Designing a minibinder against a grass terpene synthase

This site on a terpene synthase from the grass family, Poaceae, poses a problem of mixed chemistry. Aromatic and aliphatic side chains, spread over several helices and loops, lie among arginines, amides and a glutamate. A binder has to cover the greasy surface without leaving polar groups stranded away from water.

The target sequence: MASRGIATPAGKESSFEPSLWGDFFLTYEPQTLQRTDEWMRERTEKLKEDVRRLFKSCNGTGERMLLVDVLQHLGIDHHFDEQIDSAVSEILGSEFSSSSLHEVSLRFRLLREHGHWVSPDVFNKFKGKDGSFNKETTNDPRGLLSLYNAAHLLVHDEPALEEAIAFTRQHLQSMRGRLMSPLAEQVKRALQLPLPRTYVRVEAVCYISEYEEEEGHNPILLELAKLDFNLLQRLHLKELKAMTEWWKELSGFIGLSYVRDRLVECYLWALVPHCEESFALPRIIFAKANVLLTVMDDTYDMHATIEECRQLHEAVQRWDESATSVLPEYLRKFYNEVLRNIKEIGDEMAMNGNYEIAYIKKQAHH

The starting 76-residue minibinder: MRTNEELARRLRRAADDLYDDDDDDDDDDDFDDEFISSFADPFFDDDDDDDDDDLYDLLYQFLVIAVILAEGTNFV

Backbone model:
């Protein structure tokens, strides 16, 4: 498709297209709710205590696995790290034996997600002597879905898990028209994007409604998930509005007409892997850094002459205010703003060492 | 709110169409490699030919989260 390399029609202005978003997030006003943020936060704290009691009342490995799994699907597991770590340790250490493909697959996934090795040999009891999965498994769509998701945690040289993916995909696809809600939706979603590759916020927005339809759902978990989701929504929109205000001020000050407006995209890239409230500062830092990199890239790629690129490279290598003098005049404001913003980011990271450690750990996984 | 609904609808359509490559040419703006690259440039190291599948999976999730924000999704 040769014609789609140009964002604007040929013969028009050489400037970038306006932002896809316009002023939408800058002018966004949150709706007035019947319940205050204070009420919602107090209610969630009470519900979190109830969930902690649920962990203590679990009878056996199966109930612990189910509770951890539901909390993870609902996107509220980050509130219960201590309880989940303890539950996973107990799951690991238990003599668990099950004829259920679902339970065996769920145990595999939960343990591997939490950094514990589990051999694919645990699935051998569902296979015949020729090494292929038993016909009986094709009558168990919940089990097939669980195996499909578990097998996507494969690492290098795990052909048994590759085979499990192919087997489960084939049979789940063949039964899509015959499944009831909410399992039908869960299978469709997983076939498009398996659970281990799905970010928490994307899974939670779908799963909350599905959990509500489940017979026997726990109303404590459901209410907590709804409130937590809604509180995060308000937080993210508040953060995004503040970021668009920051960018509007910065971009107006530096006055570079060729610069792409990518603030919203940069914020969303930070939000996707790190939606939790505790990661608010790392999200903001990441988004700001990437916006400034976008300005740098646009200067190099869209505007600067070869000599101006050389001058900018020299200034970047020197990385101090004395390098301003080697730059063409139109880049001096931008360069100084980059230095200032990086210093502010560094100061904030020094004051908040815990956020820095958490951010580094998250980046190591990606 | 009409503006919110229009943005959300366009984003939902983009997300729904992202993996569809069965289009005839009269609808070839369903997704755009240049548009996709524009969203992904800060993140992707281009060392591996498998990156295209990872990019589409990530862009899909990016669009879903954008829809969540634009619609003001709220559970009652």
């Amino acid at each position: 498709m040769a014609s789609r390399g140009i964002a604007t029609p040929a013969g028009k202005e050489s400037s970038f297209e306006p932002s896809l978003w316009g002023d939408f997030f800058l002018t966004y006003e949150p709706q007035t709710l019947q319940r205050t943020d204070e009420w919602m936060r107090e209610r969630t704290e009470k519900l979190k205590e109830d969930v902690r009691r649920l962990f203590k009342s679990c009878n056996g490995t199966g109930e612990r696995m189910l509770l951890v799994d539901v909390l993870q699907h609902l996107g509220i597991d980050h509130h219960f790290d201590e309880q989940i770590d303890s539950a996973v340790s107990e799951i690991l250490g238990s003599e668990f034996s099950s004829s259920s493909l679902h339970e065996v697959s769920l145990r595999f996934r939960l343990l591997r997600e939490h950094g514990h090795w589990v051999s694919p040999d645990v699935f051998n009891k569902f296979k015949g002597k020729d090494g292929s999965f038993n016909k009986e498994t094709t009558n168990d769509p919940r089990g097939l879905l669980s195996l499909y998701n578990a097998a996507h945690l494969l690492v290098h040289d795990e052909p048994a898990l590759e085979e499990a993916i192919a087997f489960t995909r084939q049979h789940l696809q063949s039964m899509r028209g015959r499944l009831m809600s909410p399992l039908a939706e869960q299978v469709k979603r997983a076939l498009q994007l398996p659970l281990p590759r799905t970010y928490v916020r994307v899974e939670a927005v779908c799963y909350i409604s599905e959990y509500e339809e489940e017979e026997g759902h726990n109303p404590i978990l459901l209410e907590l998930a709804k409130l937590d989701f809604n509180l995060l929504q308000r937080l993210h929109l508040k953060e995004l509005k503040a970021m668009t205000e920051w960018w509007k001020e910065l971009s107006g000050f530096i006055g570079l007409s060729y610069v792409r407006d990518r603030l919203v995209e940069c914020y969303l890239w930070a939000l996707v892997p790190h939606c939790e409230e505790s990661f608010a500062l790392p999200r903001i830092i990441f988004a700001k850094a990437n916006v400034l990199l976008t300005v740098m890239d646009d200067t190099y790629d869209m505007h600067a002459t070869i000599e101006e690129c050389r001058q900018l490279h020299e200034a970047v290598q020197r990385w101090d205010e004395s390098a301003t003098s080697v730059l063409p005049e139109y880049l001096r404001k931008f360069y100084n703003e980059v230095l200032r913003n990086i210093k502010e980011i560094g100061d904030e990271m020094a004051m908040n060492g815990n956020y820095e450690i958490a951010y580094i750990k998250k980046q190591a996984h990606h | 709110m009409r503006t919110n609904e229009e943005l959300a609808r366009r984003l939902r359509r983009a997300a729904d169409d992202l993996y569809d490559d069965d289009d005839d040419d009269d609808d070839d703006d369903d997704f755009d490699d240049e548009f996709i690259s524009s969203f992904a440039d800060p993140f992707f190291d281009d060392d591996d030919d498998d990156d295209d599948d990872d990019l589409y999976d990530l862009l899909y999730q990016f669009l879903v989260i954008a829809v969540i924000l634009a619609e003001g999704t709220n559970f009652v």

Every structure and outcome described here is computed, by predicting the complex and scoring its interface, and none is measured. In the starting model, the binder's first helix lies against target Trp21 and Phe24, and its second meets target Glu265 and Trp269. The third runs along the site and ends in a tail beside target Phe229. Each mutant is made from the best design so far, the incumbent, and compared with it.

1. Aspartate in place of Ser37 leaves predicted binding essentially unchanged. The serine, in the binder's second helix, has no steady partner, and the aspartate only grazes target Ala2. The position appears peripheral, and the starting design remains the incumbent.

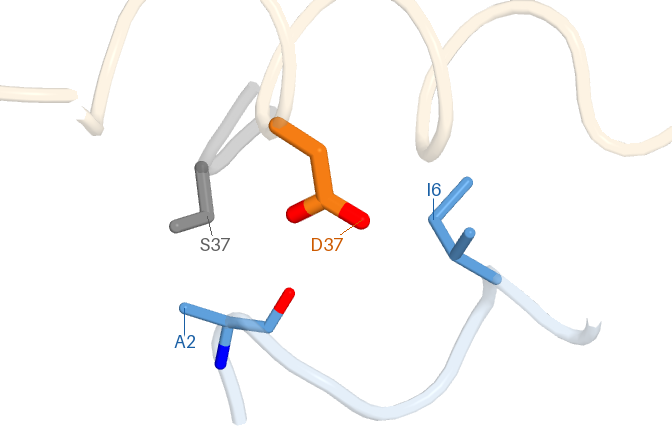
Aspartate in place of Ser37 near target Ala2 and Ile6, with the old binder laid onto the new pose, the old side chain gray, the new one orange and target residues blue. In every panel, a dashed line is a polar contact in that particular model; the discussion ignores those that don't recur across predictions.

2. Isoleucine in place of Phe43, with histidine in place of Phe62, is predicted to be tolerated, without displacing the incumbent. In the second helix, the smaller residue 43 keeps target Trp269 but loses Phe286. In the third, histidine retains target Leu268 and Trp269 and trades Glu265 for Val272. Neither phenyl ring seems indispensable.

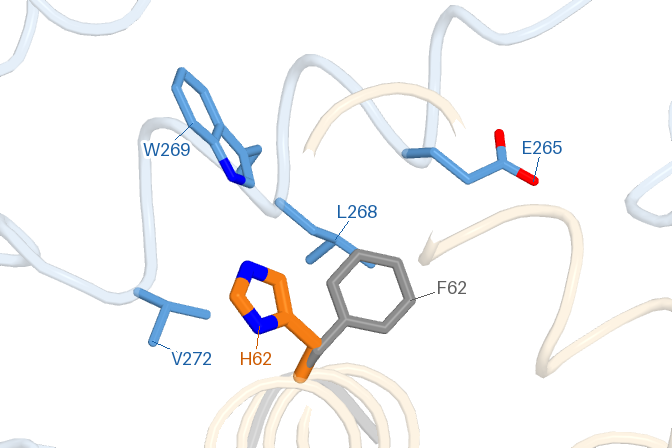
Histidine in place of Phe62, with target Glu265, Leu268, Trp269 and Val272.

3. This mutant has arginine in place of Asn4, isoleucine in place of Phe43, valine in place of Ala70 and glutamate in place of Asn74, and its predicted binding is stronger. Where the third helix's alanine only brushes target Phe24, valine rests against both Phe24 and Phe25. In the tail, Glu74 gives up a hydrogen bond to target Asn230, stays in contact with it and forms a salt bridge with Arg234. Binder Arg4 still meets target Phe24, and Ile43 again keeps only Trp269. Extra nonpolar burial and the charge pair are plausible causes, though neither is isolated. All four substitutions enter the incumbent.

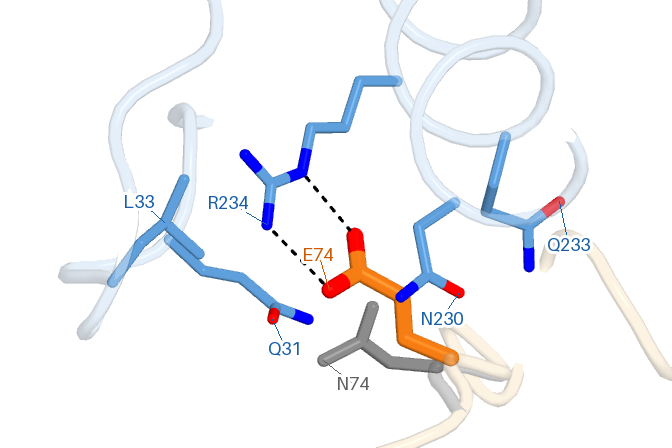
Glutamate in place of Asn74, with target Gln31, Leu33, Asn230, Gln233 and Arg234.

4. Tryptophan in place of Leu11, phenylalanine in place of Gln61, methionine in place of Ile65 and aspartate in place of Val76 together weaken predicted binding. In the third helix, Gln61 hydrogen-bonds to the target backbone at Arg197 and Tyr199. Phenylalanine occupies the same niche and reaches target Val272, but cannot make those bonds. Met65 loses target Val202 and Val272, while residues 11 and 76 keep their partners, target Trp21 and Lys226. The lost hydrogen bonds are a likely cost, but the blame may be shared, and nothing is kept.

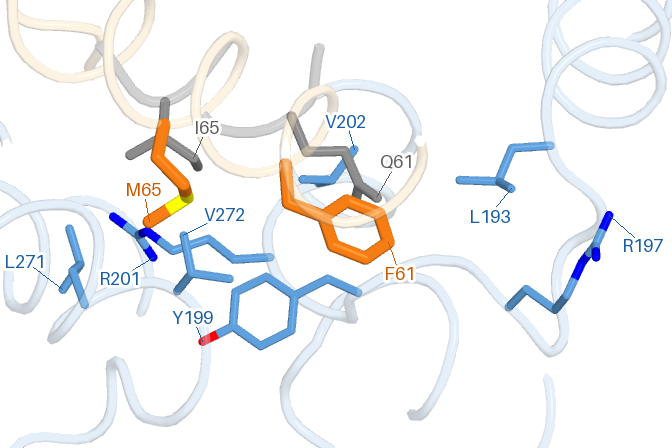
Phenylalanine in place of Gln61 and methionine in place of Ile65, with target residues including Arg197, Tyr199, Val202 and Val272.

5. With methionine in place of Gln61 and glutamine in place of Phe75, predicted binding is far weaker. Methionine preserves the packing at position 61 but not its hydrogen bonds. In the tail, Phe75 lies among target Val205, Ile208, Lys226 and Phe229, whereas the polar glutamine leaves that patch and merely skims Leu33 and Asn230. The tail's backbone hydrogen bonds to target Lys226, Asn230 and Gln233 also disappear, suggesting that a hydrophobic anchor holds this whole segment in position. The incumbent stands.

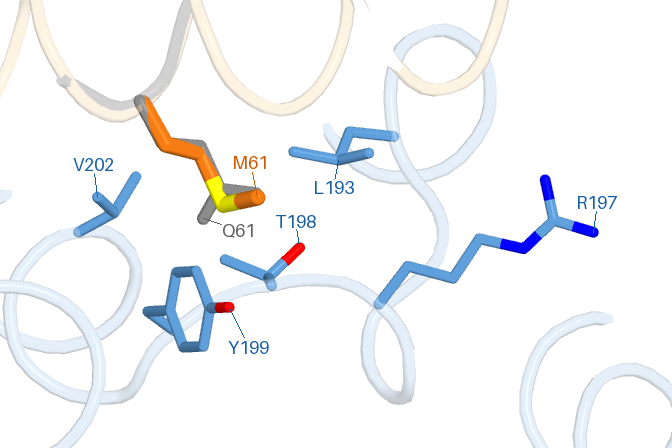
Methionine in place of Gln61, with target Leu193, Arg197, Thr198, Tyr199 and Val202.

6. Leucine in place of Arg2 and alanine in place of Gly72 make no real difference to the score, and are set aside. Leucine loses the arginine's glancing contacts around target Trp21. Alanine stays near target Gln233 and adds only a faint touch on Leu237, so neither loop position gains much packing.

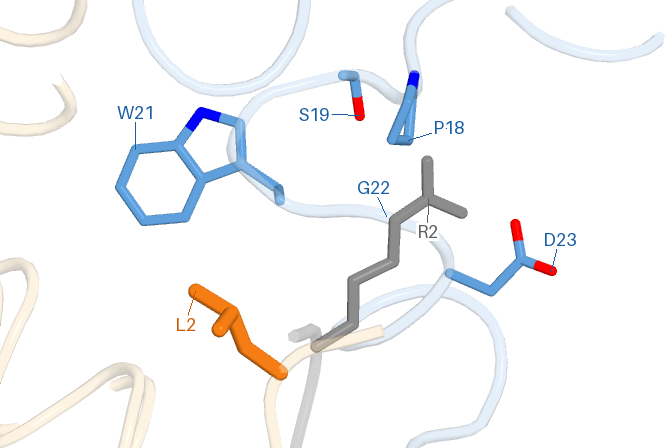
Leucine in place of Arg2, with target Pro18, Ser19, Trp21, Gly22 and Asp23.

7. Threonine in place of Ser38, combined with aspartate in place of Gln61, is predicted to be damaging. In the second helix, threonine loses the serine's hydrogen bond to target Glu265, keeping Arg262 and picking up Leu20. The shorter aspartate loses target Leu193 and Thr198 and the bonds to the target backbone. A carboxylate cannot donate hydrogen bonds as an amide does and is costly to bury, which may explain part of the decline. Both substitutions are dropped.

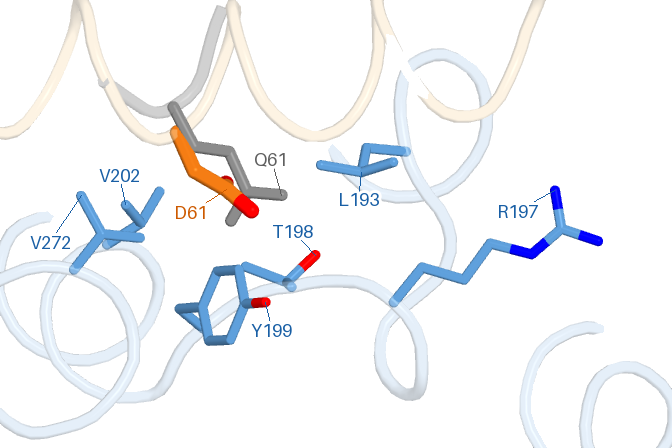
Aspartate in place of Gln61, with target Leu193, Arg197, Thr198, Tyr199, Val202 and Val272.

8. Asparagine in place of Ile43 scores about level with the incumbent, which stays. The side chain leaves target Trp269 to hydrogen-bond with Asn290 and lie against Leu293. One kind of contact may simply compensate for the other.

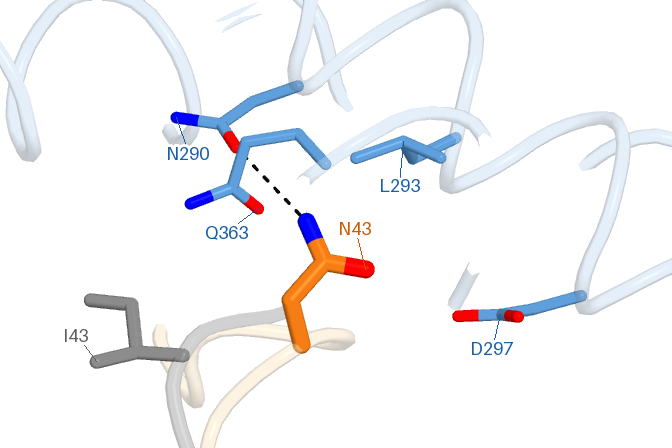
Asparagine in place of Ile43, with the old binder laid onto the new pose beside target Asn290, Leu293, Asp297 and Gln363.

9. Methionine in place of Phe35 and tyrosine in place of Thr73 are predicted to be neutral as a pair. In the second helix, methionine keeps target Leu20 but loses Trp21. In the tail, tyrosine adds contact with target Val205 and retains the bond to Gln233, which uses the binder's backbone. The gain and loss may cancel, or both may be small; neither substitution is carried forward.

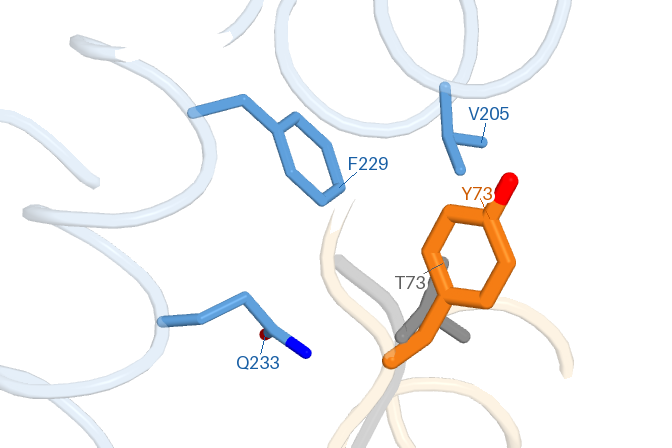
Tyrosine in place of Thr73, with target Val205, Phe229 and Gln233.

10. Predicted binding holds steady with aspartate in place of Ser38. The new residue stays against target Arg262, without forming a salt bridge, and loses the hydrogen bond to Glu265. That bond therefore looks dispensable, which points toward position 61 as the larger problem in mutant 7. The incumbent keeps its serine.

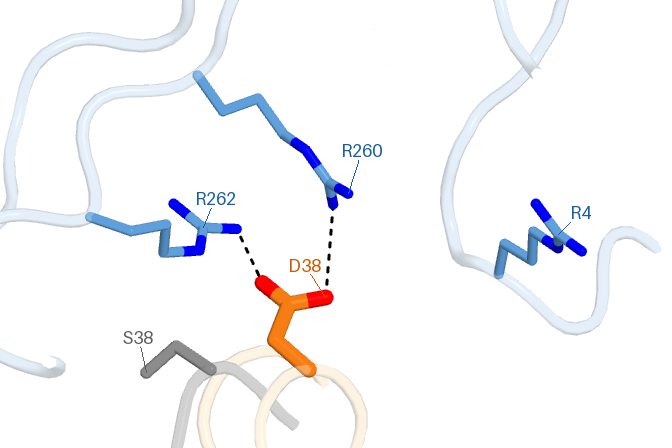
Aspartate in place of Ser38, with the old binder laid onto the new pose beside target Arg4, Arg260 and Arg262.

11. Proline in place of Arg2 and methionine in place of Phe62 give a mutant that is superior by the score. Proline settles against target Trp21, which the arginine only skirts, and neighbouring binder Met1 gains target Asp23 and Phe24. Met62 keeps target Trp269 and Val272 and adds Leu268, perhaps because a flexible chain follows this surface better than a rigid ring. Either substitution could account for the gain, and both join the incumbent.

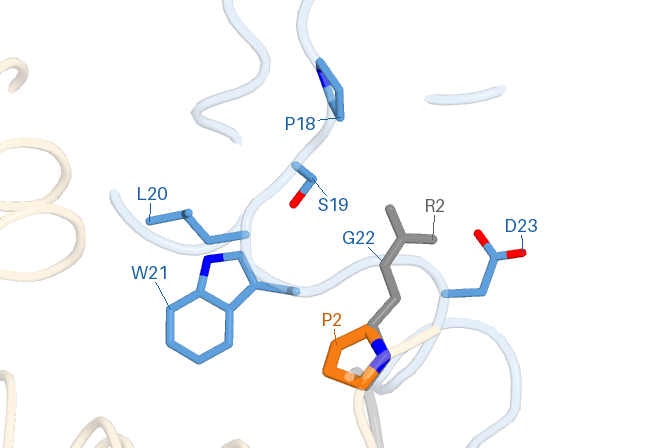
Proline in place of Arg2, with the target segment from Pro18 to Asp23.

12. Valine in place of Pro42 is predicted to be advantageous. The proline, in the second helix, touches only target Cys266, while valine also reaches Arg262, Glu265 and Trp269. Here the credit belongs to a single substitution. Broader packing is the likely reason, and restoring a backbone NH may also suit the helix. This mutant becomes the incumbent.

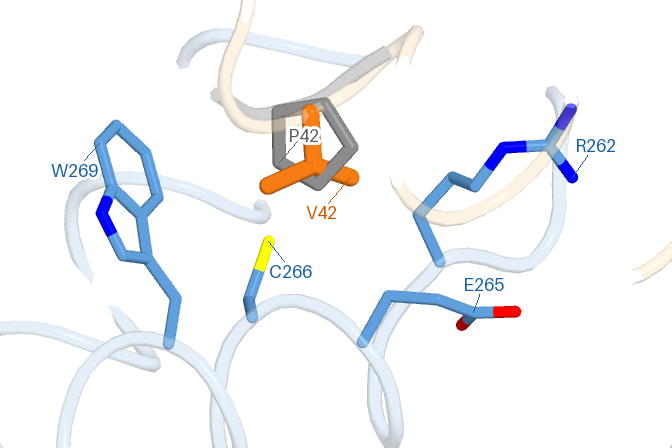
Valine in place of Pro42, with target Arg262, Glu265, Cys266 and Trp269.

13. Isoleucine in place of Phe75 is tolerated in the prediction, though not adopted. It loses target Val205 but holds Ile208, Lys226 and Phe229, along with the backbone hydrogen bond to Asn230. Set beside the glutamine of mutant 5, this suggests that the position needs hydrophobic bulk more than an aromatic ring.

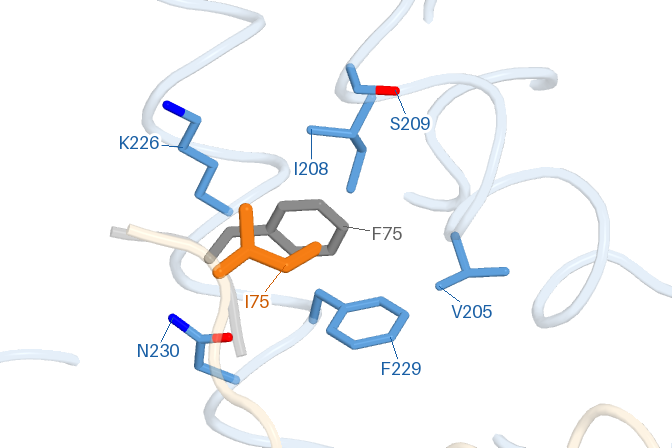
Isoleucine in place of Phe75, with target Val205, Ile208, Ser209, Lys226, Phe229 and Asn230.

14. Valine in place of Ile65 hardly moves the score, so the incumbent is unchanged. Both branched side chains reach from the third helix to target Arg201, Leu271 and Val272, and valine exchanges Val202 for Leu268. The site apparently accepts a slightly smaller aliphatic residue.

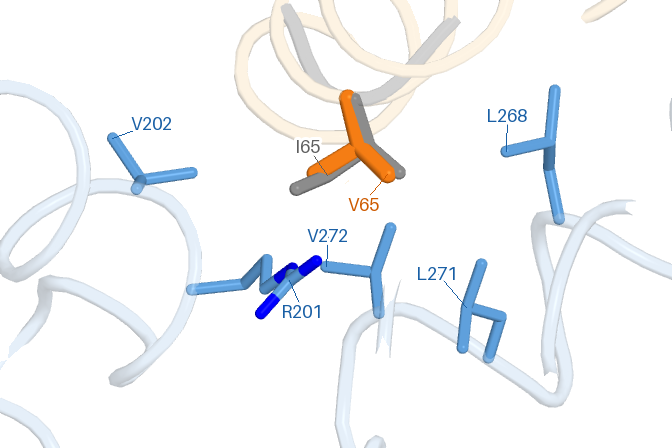
Valine in place of Ile65, with target Arg201, Val202, Leu268, Leu271 and Val272.

15. Glutamine in place of Pro2, with proline in place of Asp57, makes predicted binding weaker. Glutamine exchanges packing against target Trp21 for a hydrogen bond to the backbone of Leu20. Pro57 still touches target Leu193, but forfeits the salt bridge with Arg197 and may strain the third helix. These possible costs cannot be separated, and the mutant is discarded.

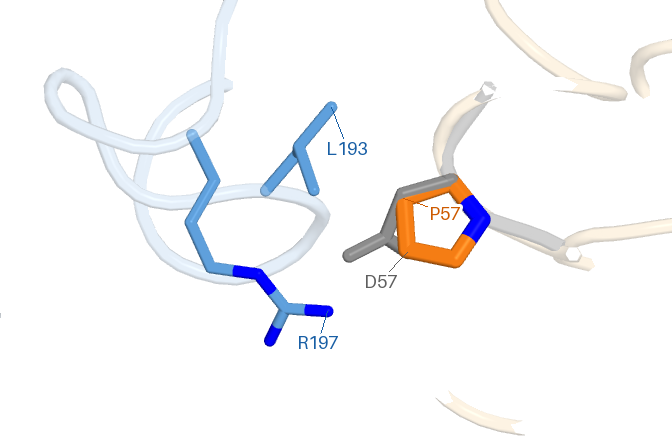
Proline in place of Asp57, with target Leu193 and Arg197.

16. A mutant with glutamine in place of Met1, leucine in place of Met62, alanine in place of Val70 and asparagine in place of Glu74 is inferior by the score and is not kept. Gln1 loses target Phe24 but touches Gly22 and hydrogen-bonds to the backbone of Asp23. Leu62 has the same partners as methionine. The other two substitutions undo part of mutant 3, loosening contact with target Phe24 and Phe25 and exchanging the Arg234 salt bridge for a hydrogen bond to Asn230. This supports a role for binder Val70 and Glu74 without proving either.

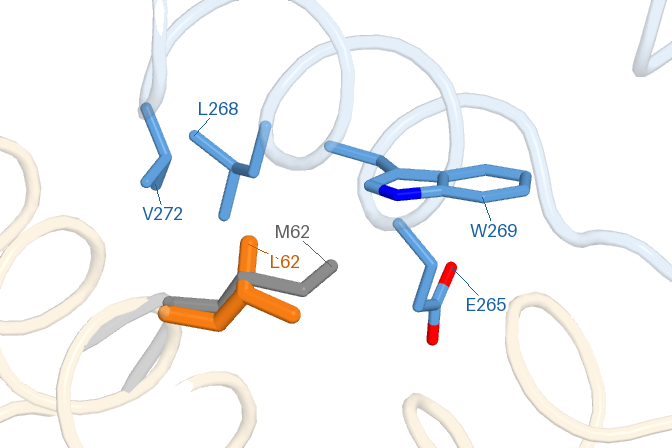
Leucine in place of Met62, with target Glu265, Leu268, Trp269 and Val272.

The best design is mutant 12, which differs from the start by carrying Pro2, Arg4, Val42, Ile43, Met62, Val70 and Glu74. Its predicted binding is far stronger than that of the starting design, and its interface is modelled with confidence.

Its sequence: MPTREELARRLRRAADDLYDDDDDDDDDDDFDDEFISSFADVIFDDDDDDDDDDLYDLLYQMLVIAVILVEGTEFV

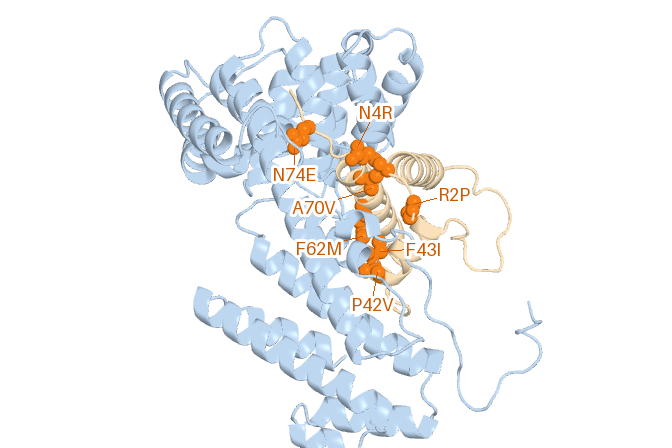
The whole final complex, with the target pale blue, the binder pale orange and the side chains that differ from the start as orange spheres.

For this target, the predictions favor a broad nonpolar face with a few well-placed polar groups. Around target Trp269 and Val272, that means valine at binder position 42, the one individually demonstrated gain, with methionine at 62 and isoleucine or valine at 65. Binder Pro2 and Val70, each introduced alongside other substitutions, cover the aromatic patch of target Trp21, Phe24 and Phe25. The tail fares best with a substantial hydrophobe at 75, either phenylalanine or isoleucine, against target Ile208 and Phe229.

Among polar residues, the favored designs keep glutamine at binder position 61 to bond with the target backbone, and acids at 57 and 74 to pair with target Arg197 and Arg234. Binder positions 37, 38 and 43 appear more forgiving. The predictions argue against replacing Gln61, making position 75 polar, putting proline at 57, or shrinking Val70 while removing the charge at 74, although each of these warnings rests on mutants with more than one substitution.